User: The target is the transcriptional antiterminator Rof from Acidithiobacillus.

Target sequence: MASEPPYIPIGCALHSELELAAIQRRRVRLQLRDGRELRGIIADVWTEKGREYLRLRSEDGKEQVVDLAWMESVG

Starting minibinder: MSELLRRQIRRLRFLAEDSVRRGEISPEQRDRLIAGGIDMLMTIHEAVGSGDPRKLLRLMAEALELLIAAARGEPSPEQRAALERIRREAAR

The two are predicted to dock like this:
């Protein structure tokens, strides 16, 4: 909380890959910097108060919000 | 204006404002980056069209990277050449 560094925007190549996957409604695998792998369809990509997020819908229909600060890669 | 173009302009503004916040560019440099970036994104969008979103997003992302890198000063000869290559590729 108080010790988190400021958000550093992800690179434009990675960001455009997320946008493309969302437009195509393609199932993706998100690799996060903490080692997690998340699977689903990207429902939205947006900015809010100086940070960037995506909404991921899993196969079971559950949605989660991913802070793009944690994004490593998308497959 | 297409939704994709609008979203890319929104990202340009976000990146430009973030660069000012981090002390990397001045407000004057931000304004020039935004104006020049919008012109470049619109050029790419008009040349590629809406039928190839992969090409459109790739070229827009490459252009944004170069424009942001050059925002602290004048673009290098290499950066100018890269931007011209992007324009030429978009028209194909």
């Amino acid at each position: 909380m108080a010790s988190e560094p400021p958000y550093i925007p992800i690179g434009c190549a990675l960001h455009s890959e997320l946008e493309l996957a969302a437009i195509q409604r393609r199932r993706v695998r998100l690799q996060l910097r903490d080692g997690r792998e998340l699977r689903g369809i990207i429902a939205d990509v947006w900015t809010e108060k100086g940070r960037e997020y995506l909404r991921l819908r899993s196969e079971d229909g559950k949605e989660q919000v991913v802070d793009l600060a944690w994004m490593e890669s998308v497959g | 204006m297409s939704e994709l173009l609008r979203r890319q302009i929104r990202r340009l503004r976000f990146l430009a404002e973030d660069s000012v916040r981090r002390g990397e560019i001045s407000p004057e440099q931000r304004d020039r980056l935004i104006a020049g970036g919008i012109d470049m994104l619109m050029t790419i969008h008009e040349a590629v069209g809406s039928g190839d979103p992969r090409k459109l997003l790739r070229l827009m992302a490459e252009a944004l990277e170069l424009l942001i890198a050059a925002a602290r000063g004048e673009p290098s000869p290499e950066q100018r050449a890269a931007l011209e290559r992007i324009r030429r590729e978009a028209a194909r």

Model: All the structures and binding outcomes here are computed predictions, not measurements.

User: What happens when the binder's Glu65 goes to Tyr?

Model: The design scores below the parent, which is the starting sequence. Glu65, in helix 3, packs against the target's Cys12 and hydrogen bonds to its backbone, whereas Tyr only grazes it. The binder also loses packing at Pro53, Leu57 and Leu64, suggesting that the ring unsettles the whole helix.

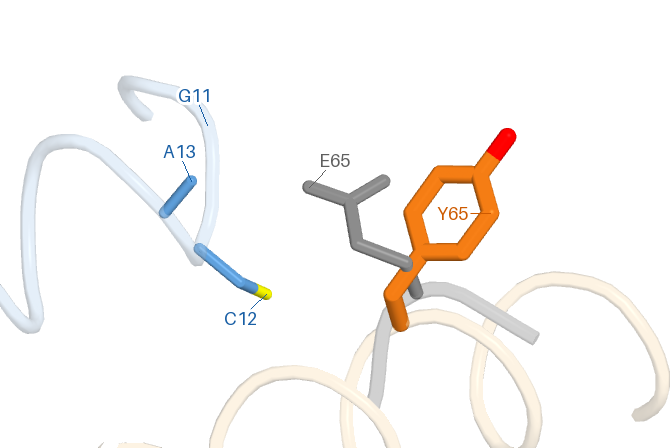
Glu65 to Tyr beside target Gly11, Cys12 and Ala13, with the old side chain gray, the new one orange and the target's residues blue. Dashes in these pictures mark polar contacts in a single prediction; a bond that most other predictions lack is treated as absent in the text.

User: What about Arg11 to Val, Ala61 to Arg and Glu65 to Ala together?

Model: The modelled interface deteriorates sharply, and no reliable pose emerges. In the parent, Arg11 of helix 1 forms a salt bridge with the target's Glu52, hydrogen bonds to its Ile10 backbone and lies against its His15. Val can make neither polar link. The other two mutations alter residues touching target Cys12, so the blame cannot be divided.

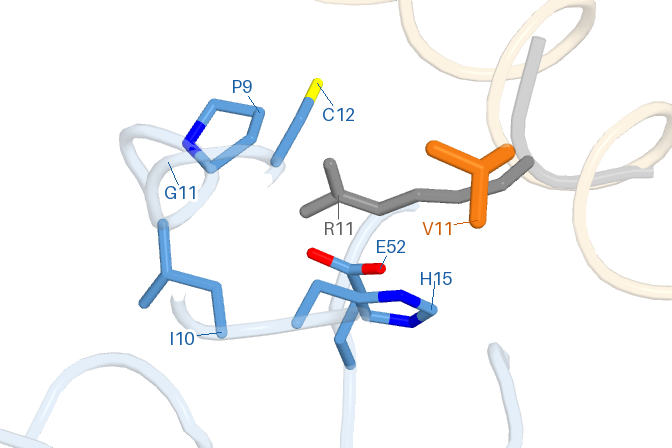
Arg11 to Val, overlaid on the parent's pose, near target Ile10, His15 and Glu52.

User: And Arg7 to Trp, Arg22 to Thr and Glu65 to Lys?

Model: This scores far below the parent, with no dependable binding arrangement. Arg7, in helix 1, pairs with the target's Glu19 and Asp44 and hydrogen bonds to its Val45 backbone. Trp removes a charge suited to that acidic patch, while Lys reverses the charge beside target Cys12. Arg22 has no lasting contact in this parent.

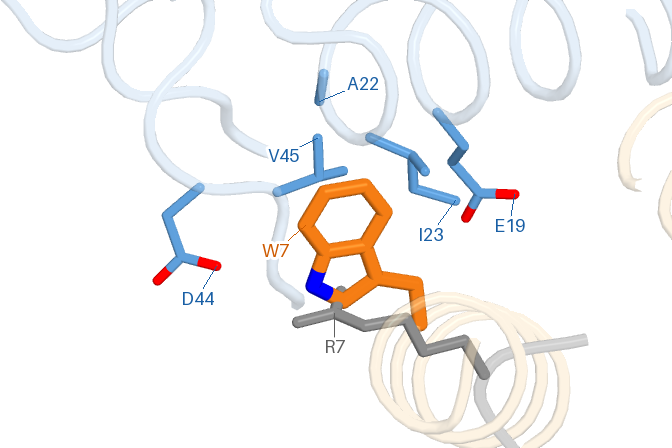
Arg7 to Trp near target Glu19, Asp44 and Val45.

User: How does Gln8 to Phe fare?

Model: It scores far below the parent. Gln8, in helix 1, only brushes the target's His15 and Glu19, while Phe rests against its Ser16. The binder's Arg54 gains a salt bridge to target Glu17, and Pro53 leaves target Leu20. These contacts hardly explain so large a drop, though a bulky hydrophobic ring may suit this polar spot poorly.

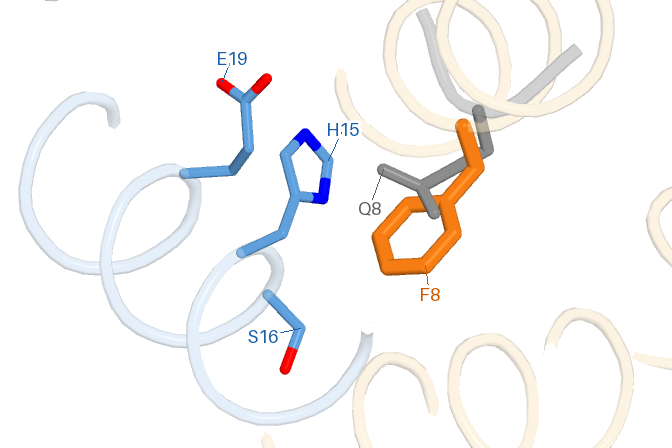
Gln8 to Phe beside target His15, Ser16 and Glu19.

User: What does Arg11 to Met do alone?

Model: The modelled interface deteriorates severely, leaving no trustworthy pose. Met is long and flexible, but cannot pair with the target's Glu52 or donate a side-chain hydrogen bond to its Ile10 backbone. Arginine's charged tip therefore appears essential here.

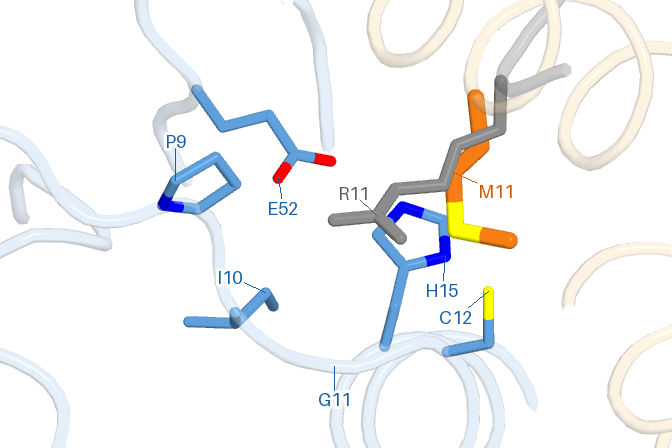
Arg11 to Met near target Ile10, His15 and Glu52.

User: Suppose we take Arg11 to Gln, Arg21 to Phe and Leu57 to Phe?

Model: That design scores far below the parent and cannot be placed with confidence. Gln is polar but lacks the charge for target Glu52. Phe57 adds bulk in helix 3, where Leu fits against the target's Ser16, Glu19 and Leu20. Arg21, in helix 1, has no regular contact to lose. Removing Arg11 could be enough to explain the result.

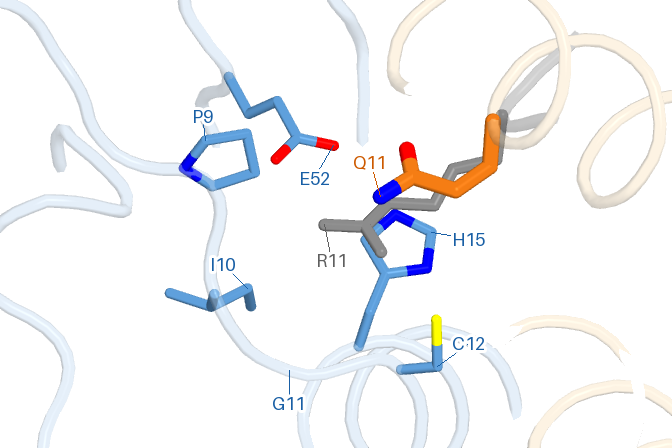
Arg11 to Gln, overlaid on the parent's pose, near target Ile10, His15 and Glu52.

User: How about Phe14 to Tyr, Arg22 to Ala and Ala61 to Arg?

Model: The modelled interface deteriorates badly, and its pose is uncertain. Phe14, in helix 1, nestles among the target's Tyr7, Pro9, Thr47, Gly50 and Glu52. An added hydroxyl might not fit there, but Arg61 might equally crowd target Cys12. None of the three mutations is isolated.

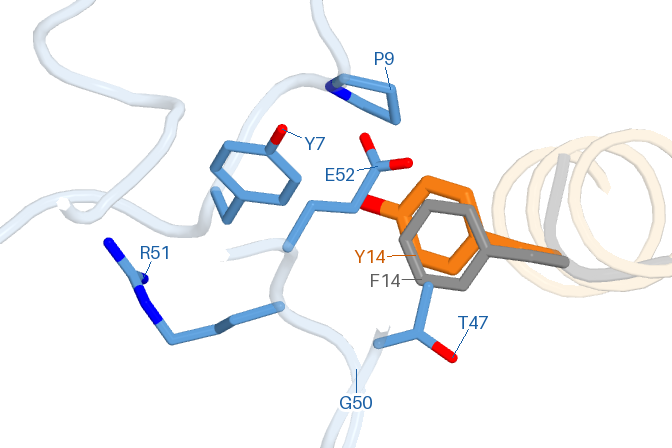
Phe14 to Tyr, overlaid on the parent's pose, among target Tyr7, Pro9, Thr47, Gly50 and Glu52.

User: And Arg11 to Gln with Leu57 to Tyr and Glu65 to Trp?

Model: It scores far below the parent, without a credible pose. The charge facing target Glu52 is gone, and large rings replace the side chains facing target Leu20 and Cys12. Any of these could contribute.

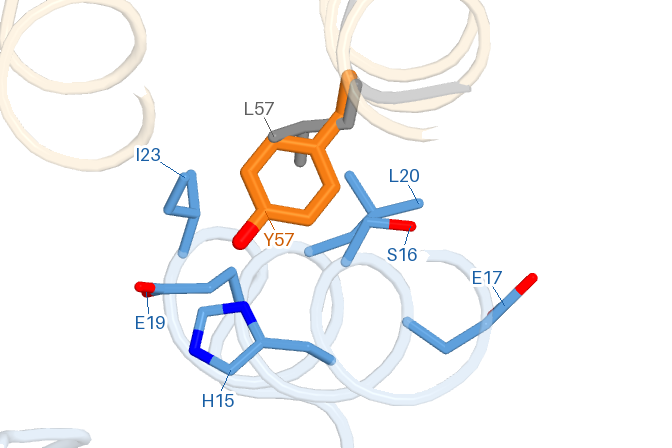
Leu57 to Tyr, overlaid on the parent's pose, near target Ser16, Glu19 and Leu20.

User: What comes of Ala61 to Met by itself?

Model: The modelled interface deteriorates greatly. Ala61, in helix 3, touches only the target's Cys12, while Met also reaches Ala13 and Ser16, and the binder's Arg10 picks up target Trp46. However, Leu57 leaves target Ser16, Leu64 leaves target Cys12, and Glu65 loses its backbone hydrogen bond. The longer side chain probably props the helix away from the target, costing more than it gains.

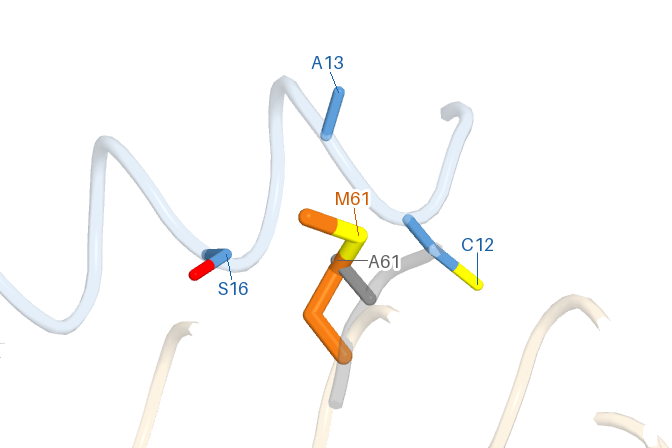
Ala61 to Met against target Cys12, Ala13 and Ser16.

User: What if Arg7 goes to Trp, Arg11 to Gln and Arg54 to Asp?

Model: The result scores far below the parent, with no convincing placement. The arginines that pair with the target's Glu19, Asp44 and Glu52 are both removed. In helix 3, Asp replaces an arginine lying against target Leu20 and brings negative charge near target Glu17. Together they probably spoil the charge match with this acidic surface.

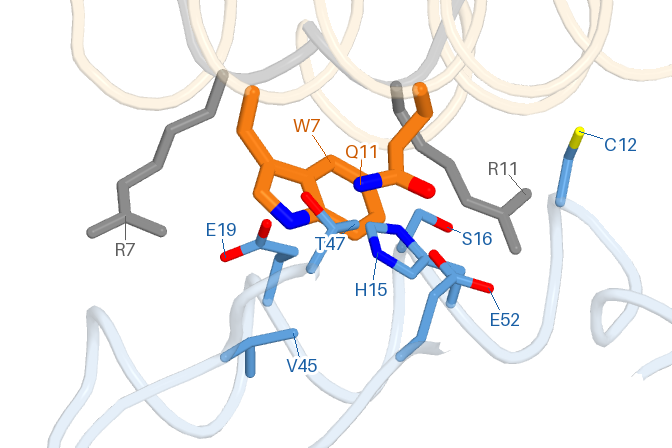
Arg7 to Trp and Arg11 to Gln, overlaid on the parent's pose, near target His15, Glu19, Val45 and Glu52.

User: What about Leu4 to Ile, Gln8 to His and Pro53 to Leu?

Model: This design scores above the parent and takes its place. His8 hydrogen bonds to the target's Ser16, which Gln does not. Ile4, in helix 1, touches target Ile23 more lightly than Leu does, and Leu53, in helix 3, trades proline's packing on target Leu20 for glancing contact with Leu20 and Gln24. The binder's Arg54 gains the salt bridge to target Glu17, but that also appears with Phe8, so it is no guarantee of improvement. The hydrogen bond is a plausible contributor, although no mutation can be credited alone.

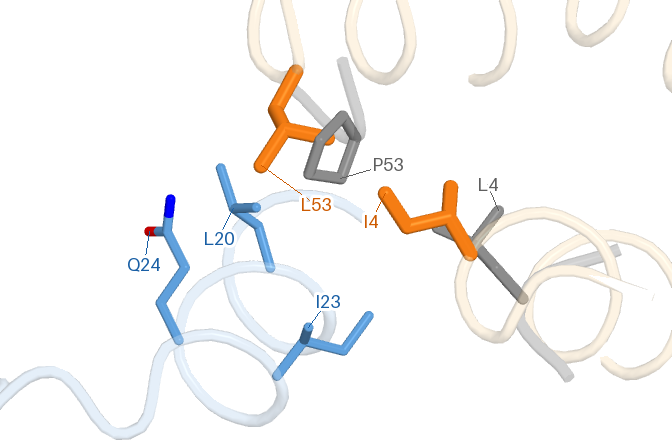
Pro53 to Leu and Leu4 to Ile near target Leu20, Ile23 and Gln24.

User: On that parent, what does Leu57 to Ala do?

Model: The modelled interface improves, and this becomes the parent. Leu57 lies against the target's Ser16 and Leu20. Ala keeps only Leu20, while the binder's His8 now packs against Ser16. The smaller side chain may leave room for the histidine to settle.

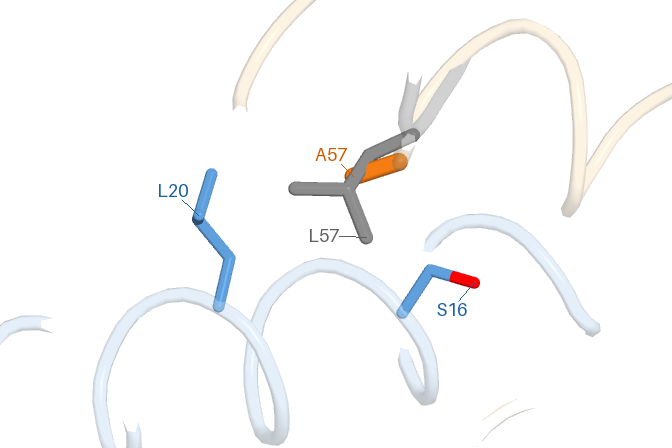
Leu57 to Ala beside target Ser16 and Leu20.

User: And Leu64 to Gly?

Model: It scores far below the parent, and the pose becomes unreliable. Leu64 packs against the target's Cys12. Gly removes that hydrophobic contact and tends to destabilize helices, so both the interface and helix 3 itself may suffer.

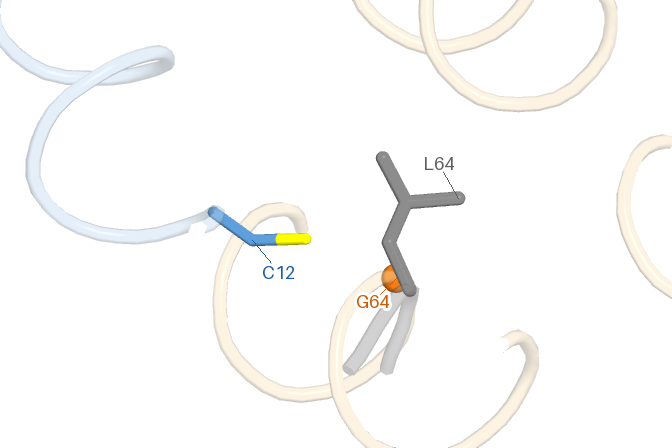
Leu64 to Gly, overlaid on the parent's pose, beside target Cys12.

User: What happens with Ala70 to Ser?

Model: The design scores about level with the parent, which is kept. Neither residue at this helix 3 position stays in contact with the target, so the small change probably has little to disturb.

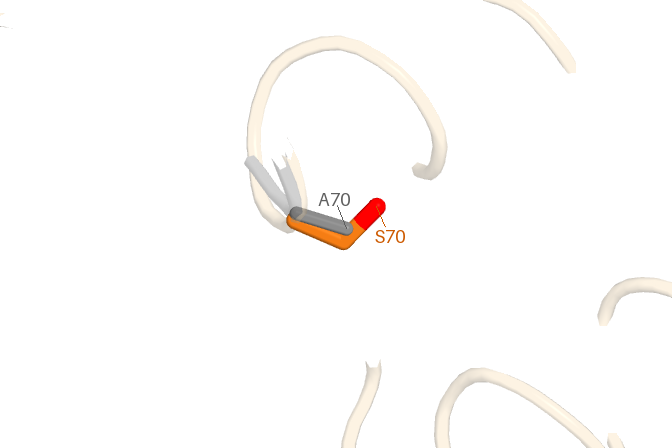
Ala70 to Ser, with no target residue near enough to be drawn.

User: How do Phe14 to Gln, Arg22 to Val and Ala61 to Met fare together?

Model: The modelled interface deteriorates steeply, with no well-defined pose. Gln gives up the ring that sits between the target's Tyr7 and Pro9 and its residues Thr47 and Gly50 to Glu52. In this parent, Arg22 hydrogen bonds to the target's Tyr7 backbone, which Val's side chain cannot do. Met61 is already harmful alone in the starting design, so the cost of the other two is unclear.

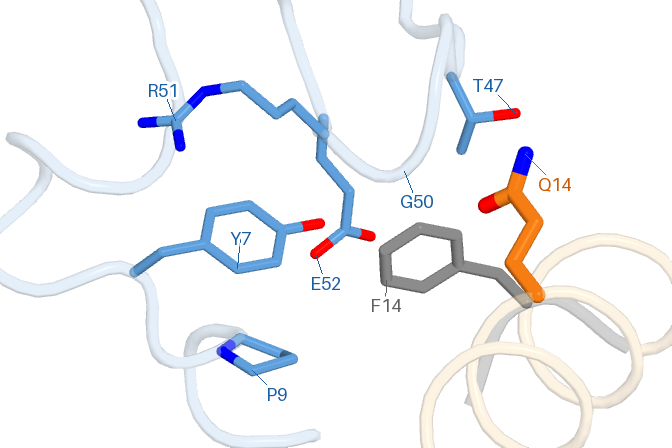
Phe14 to Gln, overlaid on the parent's pose, among target Tyr7, Pro9, Thr47, Gly50, Arg51 and Glu52.

User: And Ile4 to Met, Leu15 to Glu and Leu53 to Asn?

Model: This scores far below the parent and yields no secure pose. In the parent, these residues pack against the target's Ile23, Pro9 and Leu20, respectively. Putting charged Glu in helix 1 and polar Asn in helix 3 against hydrophobic partners is a likely cause, though the effects are not separated.

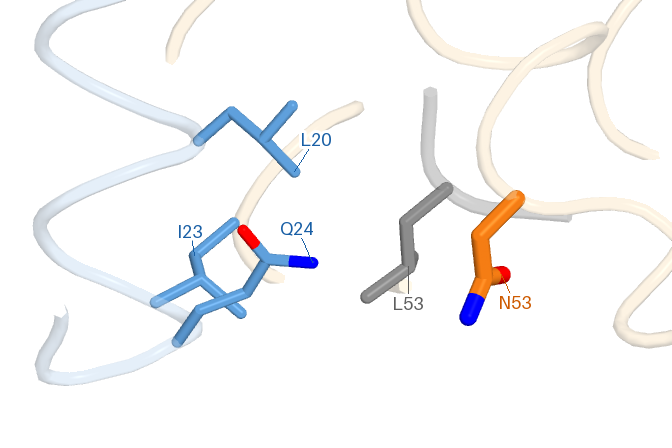
Leu53 to Asn, overlaid on the parent's pose, near target Leu20, Ile23 and Gln24.

User: Which design comes out best, and what does this target want?

Model: The best carries Leu4 to Ile, Gln8 to His, Pro53 to Leu and Leu57 to Ala. It scores far above the start, with a confidently predicted interface.

Final sequence: MSEILRRHIRRLRFLAEDSVRRGEISPEQRDRLIAGGIDMLMTIHEAVGSGDLRKLARLMAEALELLIAAARGEPSPEQRAALERIRREAAR

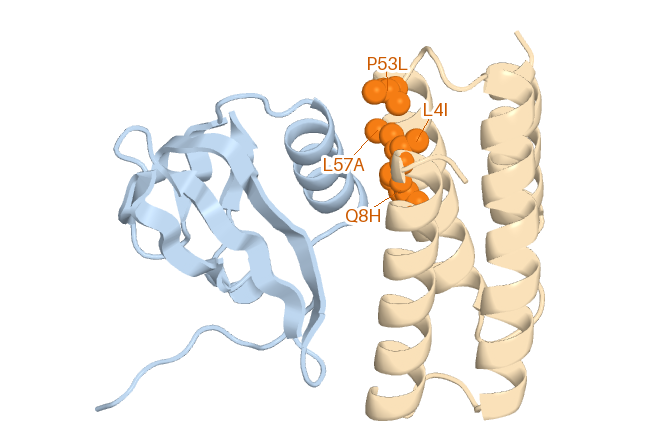
The final complex, with the target pale blue, the binder pale orange and the side chains that differ from the start as orange spheres.

On helix 1, the predictions favor positive charge facing the target's acidic residues. Arg11, at target Glu52 and the Ile10 backbone, has the clearest support, while Arg7 and Arg10 both pair with target Glu19 in the best design. That design also has His8 hydrogen bonded to target Ser16, Phe14 and Leu15 covering target Pro9, and Ile4 against target Ile23, though their individual contributions are not isolated.

On helix 3, they favor a close fit. Around target Cys12, that means a small Ala61, a hydrophobic Leu64 and a hydrogen-bonding Glu65. Around target Leu20, it means a small Ala57 alongside Leu53 and Arg54, which also pairs with target Glu17.

They argue against removing Arg11's charge, putting Phe at position 8, enlarging position 61, stripping Leu64 down to Gly or placing an aromatic ring at position 65. Extra contacts appear to be a poor trade when they displace the neighbors that already fit.